# Nanobody mutants against a HEPN domain-containing protein from Micrococcales

Target sequence: MASKTLEIFNRLVAQTYELEAAASSAEVEGPPGIAPILRRSAFLLTVAALDSYFHERAISLLGECAKKGGEDAQRVASYVGKSVSEVSSDLGSSYIRLQLSFKTLVAPKNIDKFLMALGHSAEDAWLAVAFNLSSRPDRLRRYLEIVYDRRNQIAHEADWDVARFDFRPMERAHLEDCLLAVTNLVEKFDQYLEANK

Starting nanobody (both chains numbered sequentially): QVQLVESGGGSVQAGGSLRLSCAASGSLSSMNFLGWYRQAPGKQRELVAAIVDGTMIYYADFVKGRFTISRDNAKNTVYLQMNSLKPEDTAVYYCKADKRIGKDSLSKYSYWGQGTQVTVSS

Modelled complex:
Amino acid sequence: MASKTLEIFNRLVAQTYELEAAASSAEVEGPPGIAPILRRSAFLLTVAALDSYFHERAISLLGECAKKGGEDAQRVASYVGKSVSEVSSDLGSSYIRLQLSFKTLVAPKNIDKFLMALGHSAEDAWLAVAFNLSSRPDRLRRYLEIVYDRRNQIAHEADWDVARFDFRPMERAHLEDCLLAVTNLVEKFDQYLEANK
Amino acid sequence: QVQLVESGGGSVQAGGSLRLSCAASGSLSSMNFLGWYRQAPGKQRELVAAIVDGTMIYYADFVKGRFTISRDNAKNTVYLQMNSLKPEDTAVYYCKADKRIGKDSLSKYSYWGQGTQVTVSS
């Protein structure tokens, strides 16, 4: 039941576990302060893996929808701003990939638009995923916002905390919580998408 | 540590009813998720019904209208009333309870029962 894209995601996440192992070693043997740098890098890569997972699943599933024709192809065409003939053509996957390159698919609103382009109820999709994570849609959506905000703090602010005149802490527990949550979220979304192709 | 013990399984003819019970050794009122899962031979475990945060109730599409999840906090017990049973409902049924660790985290402690067999013959 696991998609090929999930397999690739899991291999990307395995690399971030290697970065955590290096960070733990550096706390014992390395220069002071290197462990948080390694963990911020692992956090960025984890979020990149999550975003890449959704991008590649979206390209694949929307491409399949476009090939079905009819209302499915019309939804895909509308979503990517192209004609039905364009998205159904041999270049359809390239048009879809280009359009999605402008979107962050960690953002819940953009996941909603992707699900609706597939012909799914976004509300029903989030309910199914959330219940399989023993949670609610609003908690999952809030968690993705928190993860995305922290990614932006690292990427755009170098994780500097002006109020403290120091870097924001990045401890092992922070990274491990993100790794576990993102992995579980991706697995349950993959199960949903496979079951509702 | 919370222990969950399922009971009420057994064999029944199609169209029949069973009521599953899941007794907890600790307080169920502190749990943020109470759910029933099932696993048929050769298949993955799947969510059947759940109560989230004491108020939000979920039923899988394959059981809507036939099953009812409920709880009795005084008895620390979760129930699954199963009506109009079909051979496709044959599975081991598991109770799960989760306690959320943090407000802004998806981390939780999960407690599973041992399962109870439900067999529906035609």
């Amino acid at each position: 039941m696991a998609s090929k894209t999930l397999e690739i995601f899991n291999r990307l996440v395995a690399q971030t576990y290697e970065l955590e192992a290096a960070a733990s070693s550096a706390e014992v043997e390395g220069p002071p302060g290197i462990a948080p740098i390694l963990r911020r890098s692992a956090f960025l890569l984890t979020v990149a893996a999550l975003d890449s997972y959704f991008h590649e699943r979206a390209i694949s599933l929307l491409g399949e929808c476009a090939k079905k024709g009819g209302e499915d192809a019309q939804r895909v065409a509308s979503y990517v701003g192209k004609s039905v003939s364009e998205v159904s053509s041999d270049l359809g996957s390239s048009y879809i990939r280009l359009q999605l390159s402008f979107k962050t698919l960690v953002a819940p609103k953009n996941i909603d638009k992707f699900l609706m382009a597939l012909g799914h109820s976004a509300e029903d999709a989030w309910l199914a995923v959330a219940f399989n994570l023993s949670s609610r849609p609003d908690r999952l959506r809030r968690y993705l916002e928190i993860v995305y905000d922290r990614r932006n703090q690292i990427a755009h602010e170098a994780d500097w905390d002006v109020a403290r005149f120091d870097f924001r802490p990045m401890e092992r527990a922070h990274l491990e919580d993100c790794l576990l949550a993102v992995t579980n979220l991706v697995e349950k979304f993959d199960q949903y998408l496979e079951a509702n192709k | 540590q919370v222990q969950l013990v399922e009971s009420g399984g057994g064999s029944v003819q199609a169209g029949g009813s069973l009521r599953l019970s899941c007794a907890a050794s600790g307080s169920l009122s502190s749990m943020n998720f109470l759910g029933w899962y099932r696993q048929a031979p050769g298949k993955q475990r799947e969510l059947v019904a759940a109560i989230v945060d004491g108020t939000m109730i979920y039923y899988a599409d394959f059981v809507k209208g036939r099953f009812t999840i409920s709880r009795d906090n005084a008895k620390n017990t979760v129930y699954l009333q199963m009506n109009s049973l079909k051979p496709e409902d044959t599975a081991v049924y598991y109770c799960k309870a989760d306690k959320r660790i943090g407000k802004d985290s998806l981390s939780k402690y999960s407690y599973w029962g041992q399962g109870t067999q439900v067999t529906v013959s035609s």

All structures and binding effects below were computed, and no binder was made or tested.

## Y58→S

Binder Y58, in CDR2, lay against target F131. The serine mutant was predicted to bind more loosely than the starting design and was discarded. No reliable pose emerged, but serine was probably too small to replace the ring's contact.

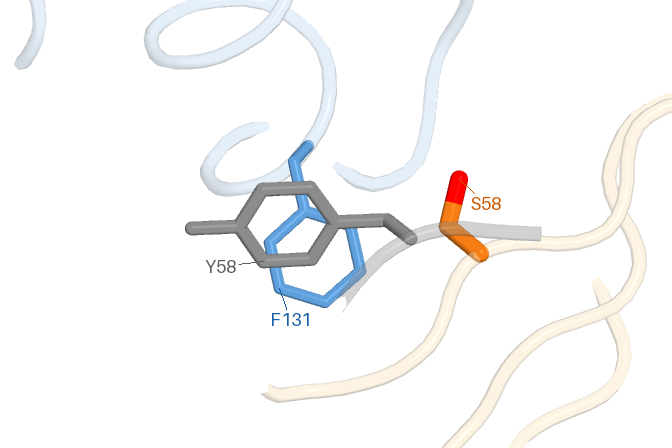
Y58→S beside target F131, with the old side chain gray, the new one orange and target residues blue. Throughout, dashed lines are the polar contacts of just the one model drawn; the discussion ignores those that don't recur across predictions.

## R100→W

Binder R100, in CDR3, rested against the like-charged target R139. R100→W left the nanobody a far stronger predicted binder and became the working design. Tryptophan packed against target S135, R136 and R139 and hydrogen-bonded to the S134 backbone. Binder G102 and S105 gained backbone hydrogen bonds to target R139, although binder D53 lost its salt bridge there. The edit probably relieved repulsion while supplying a broad ring for the arginines to lie against.

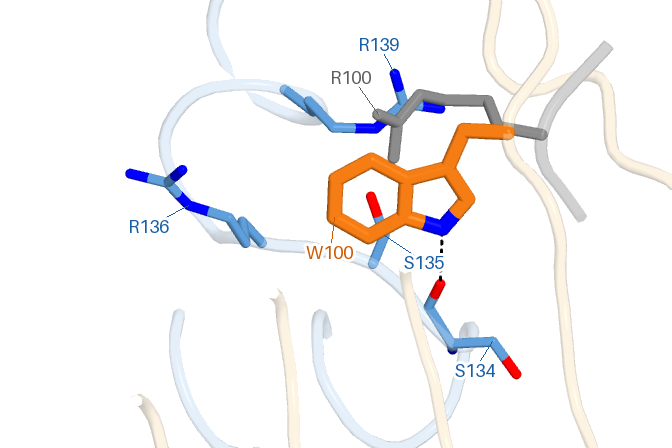
R100→W with target S134, S135, R136 and R139.

## D104→P

In the working design, CDR3 residue D104 formed a salt bridge with target R142 and touched I146. Against that design, the proline mutant bound more weakly in prediction and was dropped. Proline kept the I146 contact, but the bridge disappeared, as did binder G102's backbone hydrogen bond to target R139. Its rigid ring may have distorted the loop.

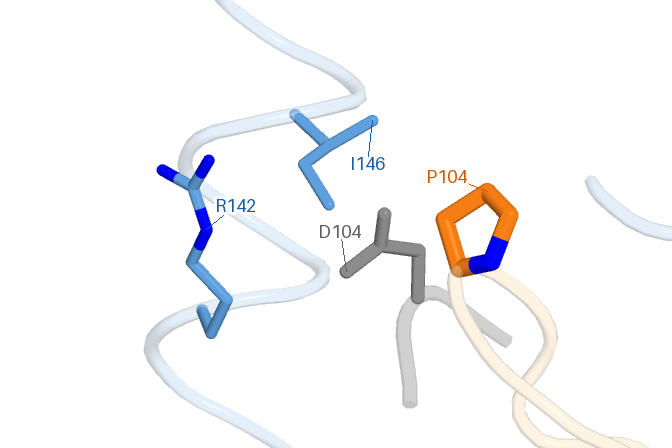
D104→P with target R142 and I146.

## K108→T

Binder K108, in CDR3, touched target S134 and hydrogen-bonded to the L133 backbone. The threonine mutant was predicted to bind more tightly and was carried forward. Threonine made no lasting contact, but binder A50 now reached target F131, and binder Y58 reached target L127 and A128. The benefit seemed indirect, perhaps from better seating or less positive charge near an arginine-rich surface.

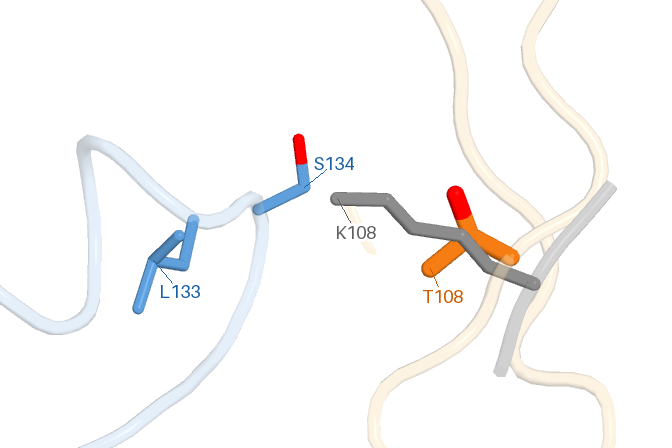
K108→T with target L133 and S134.

## Y58→T and L106→F

Binder Y58 covered target L127, A128 and F131, while CDR3 residue L106 sat among target R139, L140, Y143 and A181. Together, the edits left a far weaker predicted binder and were discarded. Threonine retained only F131, which also lost its contacts with binder F33 and V52. Phenylalanine reached additionally to target L180 and N184. Thinner packing around F131 was a plausible cause, but the two effects could not be separated.

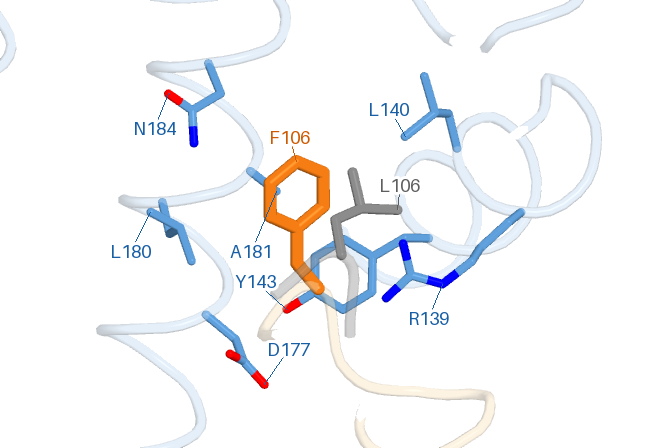
L106→F with target R139, L140, Y143, D177, L180, A181 and N184.

## A50→E and L106→R

Binder A50, in CDR2, touched target F131, and binder L106 occupied the largely hydrophobic site around target L140 and Y143. Relative to the working design, this mutant was expected to bind more weakly and was not kept. It adopted a different pose, with glutamate forming a salt bridge to target R142 and arginine finding no steady partner. Either new charge could have disfavored the original nonpolar contacts.

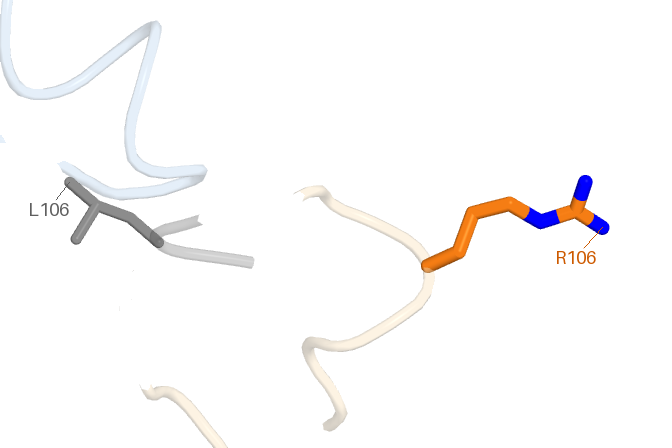
L106→R, with the old binder overlaid on the new pose and no target residue near enough to draw.

## F33→L and Y58→L

Binder F33, in CDR1, touched target F131 and S134, while binder Y58 spanned target L127, A128 and F131. Predicted binding was far looser, and the mutant was dropped. L33 kept only target S134 and L58 only F131, while binder A50 and V52 lost contact with that ring. Despite new contacts elsewhere, the leucines apparently could not replace the two aromatics, although neither edit could be blamed individually.

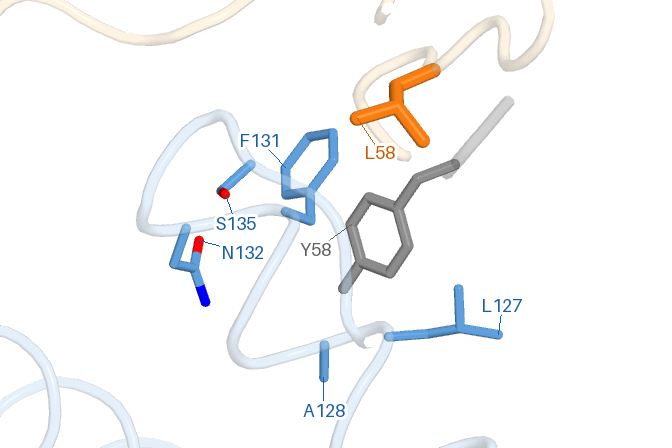
Y58→L with target L127, A128, F131, N132 and S135.

## S105→R

Binder S105, in CDR3, hydrogen-bonded to target D177 and, through its backbone, to target R139. S105→R left an equally good predicted binder, so the working design stood. Arginine kept the backbone bond and formed a salt bridge with D177. Exchanging one polar link for another seemingly brought no net gain.

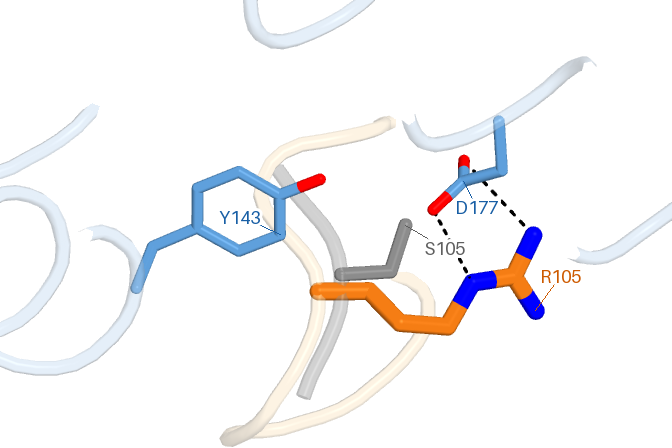
S105→R with target Y143 and D177.

## Y58→V

This mutant changed only binder Y58, which lay across target L127, A128 and F131. Compared with the working design, it bound more weakly in prediction and was discarded. Valine reached only F131, and binder F33 and A50 lost their contacts with that residue. Hydrophobicity alone seemed insufficient without tyrosine's length and flat ring.

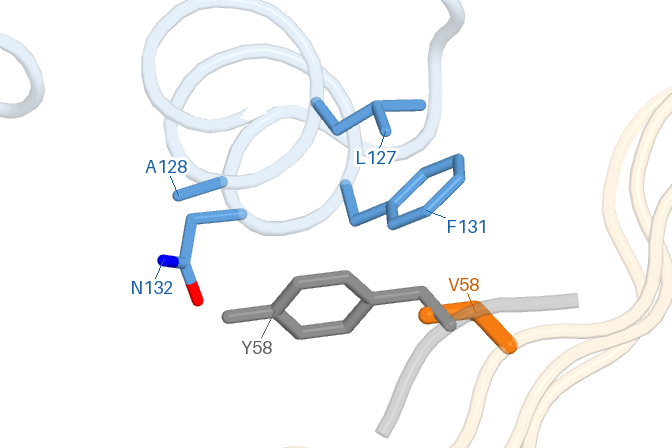
Y58→V with target L127, A128, F131 and N132.

## W100→R

This edit restored the starting residue in place of binder W100, which packed against target S135, R136 and R139. Predicted binding was far looser, and tryptophan was retained. Arginine kept the hydrogen bond to the target S134 backbone but packed only against the like-charged R139. Tryptophan's advantage therefore probably lay in its broad, neutral surface rather than that bond.

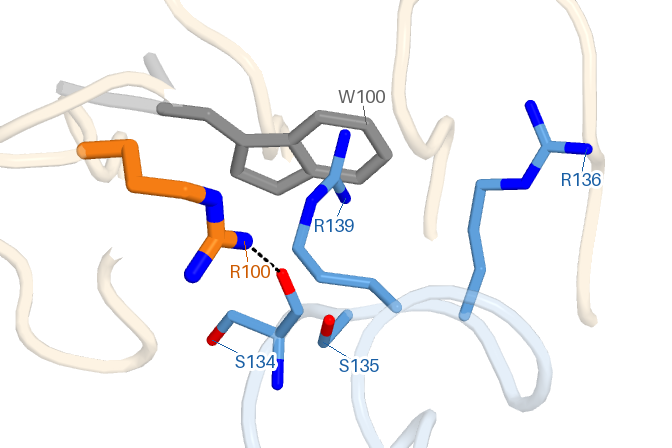
W100→R with target S134, S135, R136 and R139.

## V52→A and S107→L

Binder V52, in CDR2, touched target F131 and R136, and CDR3 residue S107 hydrogen-bonded to target D177. The pair produced a stronger predicted binder, which became the working design. Alanine kept both of valine's contacts, while leucine packed against target D177, L180 and A181 and formed a backbone hydrogen bond to R139. Binder M56 also gained target L127 and P137. Added nonpolar burial and closer CDR2 seating could both have contributed, as neither edit was tried alone.

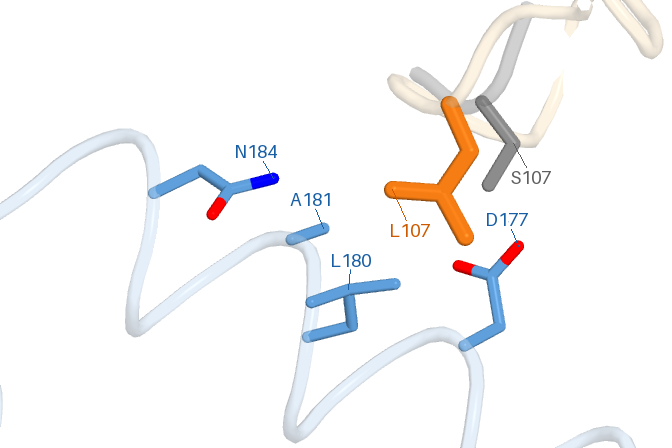
S107→L with target D177, L180, A181 and N184.

## A50→I

Binder A50 presented its methyl group to target F131. Against the working design, the isoleucine mutant was predicted to bind far more weakly and was dropped. Isoleucine still touched F131, but binder A52 and framework residue L47 no longer did. The bulkier side chain probably wedged its neighbors away from the ring.

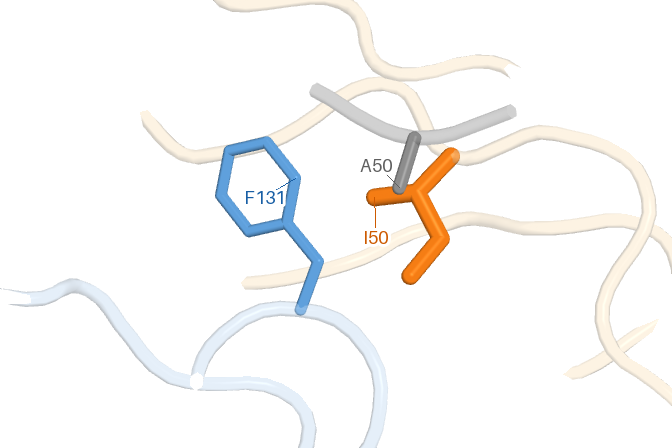
A50→I with target F131.

## S105→Y

Binder S105 linked to target D177 through its hydroxyl and to target R139 through its backbone. Predicted binding was looser with tyrosine, which was not kept. Only the backbone bond survived, and binder D98 lost its hydrogen bond to target S134, although new polar contacts appeared elsewhere. Unlike serine or arginine, the rigid ring was apparently unable to engage D177.

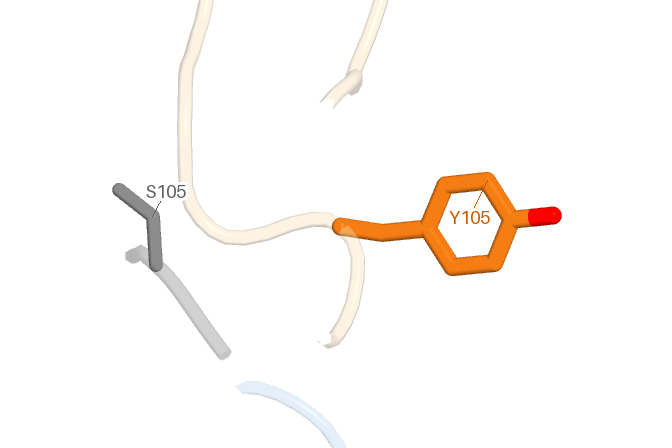
S105→Y, with the old binder overlaid on the new pose and no target residue near enough to draw.

## D104→Q

Binder D104 paired with target R142 and rested against I146. D104→Q left predicted binding about equally strong and was not adopted. Glutamine only grazed these residues, while binder D53 regained a salt bridge with target R136. The R142 bridge thus seemed dispensable, suggesting that proline's earlier cost came from backbone constraint.

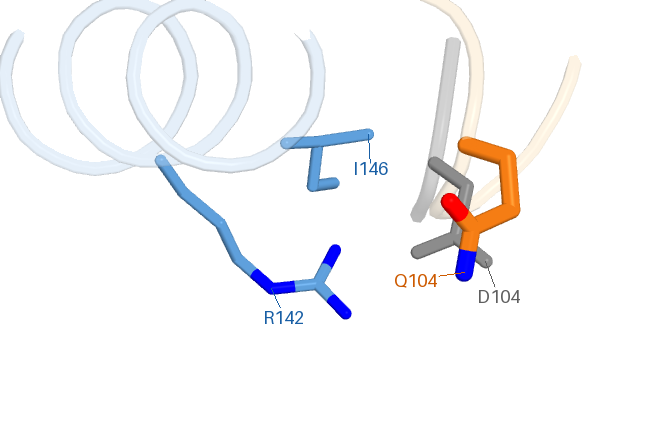
D104→Q with target R142 and I146.

## K103→Q

Binder K103, in CDR3, hydrogen-bonded to target R142 through its backbone. The glutamine mutant and the working design were predicted to bind about the same, so lysine stayed. Glutamine only brushed R142, and binder L106 and L107 lost backbone bonds to target R139. A salt bridge between binder D53 and target R136 may have compensated.

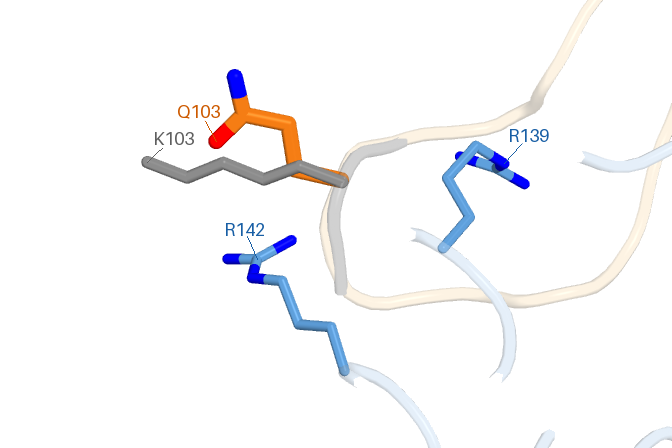
K103→Q with target R139 and R142.

## K103→P

Proline was next placed at binder K103, whose only contact was the backbone bond to target R142. Predicted binding was on par with the working design, which was retained. Proline preserved that bond, although binder L106 lost its own to target R139. The side chain at this position appeared to matter little.

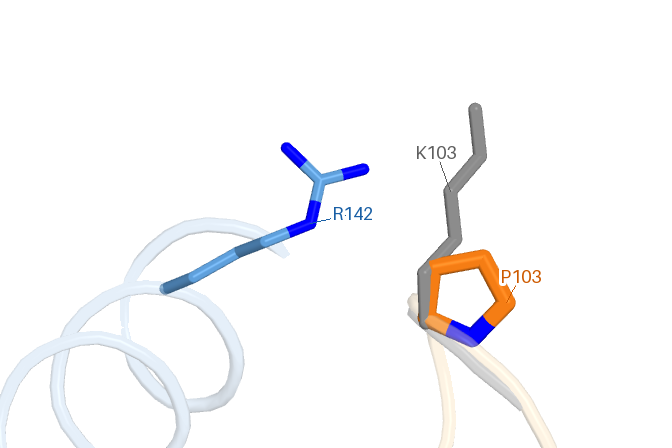
K103→P with target R142.

## A52→E

Binder A52 sat against target F131 and R136. A52→E left a weaker predicted binder and was discarded. Glutamate touched target F131 and S135 and hydrogen-bonded to the S135 backbone, but formed no salt bridge with R136. Binder M56 lost target L127 and P137, suggesting that the larger, charged residue disturbed CDR2 packing.

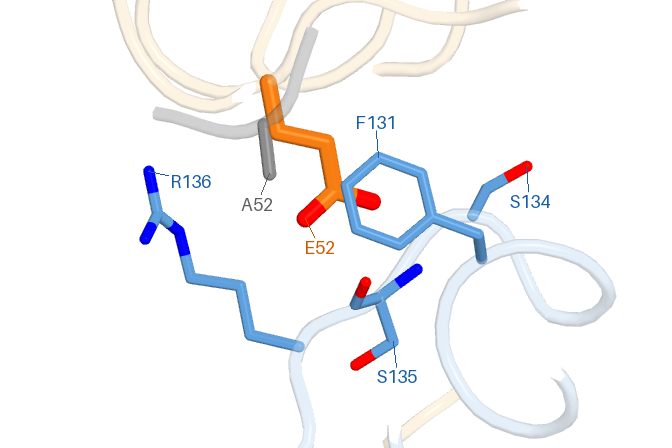
A52→E with target F131, S134, S135 and R136.

## The resulting design

The best design carried V52→A, R100→W, S107→L and K108→T. It had a confidently modelled interface and was predicted to bind far more tightly than the starting nanobody.

Final sequence: QVQLVESGGGSVQAGGSLRLSCAASGSLSSMNFLGWYRQAPGKQRELVAAIADGTMIYYADFVKGRFTISRDNAKNTVYLQMNSLKPEDTAVYYCKADKWIGKDSLLTYSYWGQGTQVTVSS

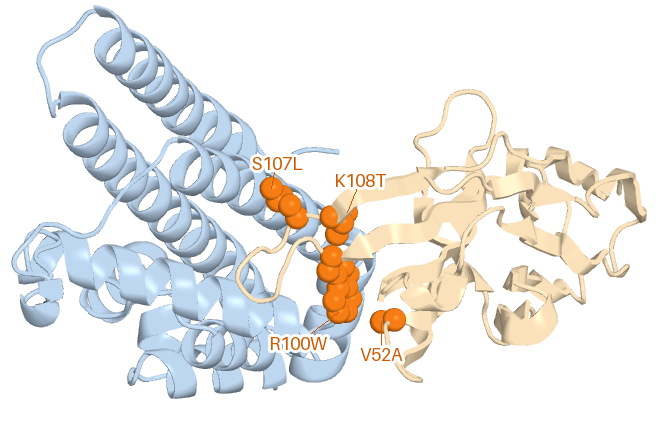
The final complex, with the target pale blue, the binder pale orange and side chains that differ from the start as orange spheres.

## What the predictions favor

Around target F131, the predictions favored a close-fitting cluster of binder F33, L47, A50, A52, M56 and Y58. Tyrosine suited position 58, where every smaller replacement, alone or paired, lowered predicted binding. Small nonpolar residues suited 50 and 52, and bulk at 50 or glutamate at 52 is best avoided.

Against target S135, R136 and R139, the models strongly preferred tryptophan to arginine at binder position 100. Binder K96 and D98 hydrogen-bonded to neighboring target S134 but were never varied. Threonine was favored over lysine at binder position 108, despite making no steady contact.

Leucines at binder positions 106 and 107 covered target L140, Y143, L180 and A181, although the evidence for each came from paired edits. Binder position 105 favored a partner for target D177, either serine or arginine, over tyrosine. Binder positions 103 and 104 were more permissive, apart from proline at 104. Overall, the predictions rewarded snug aromatic and nonpolar packing more than additional salt bridges.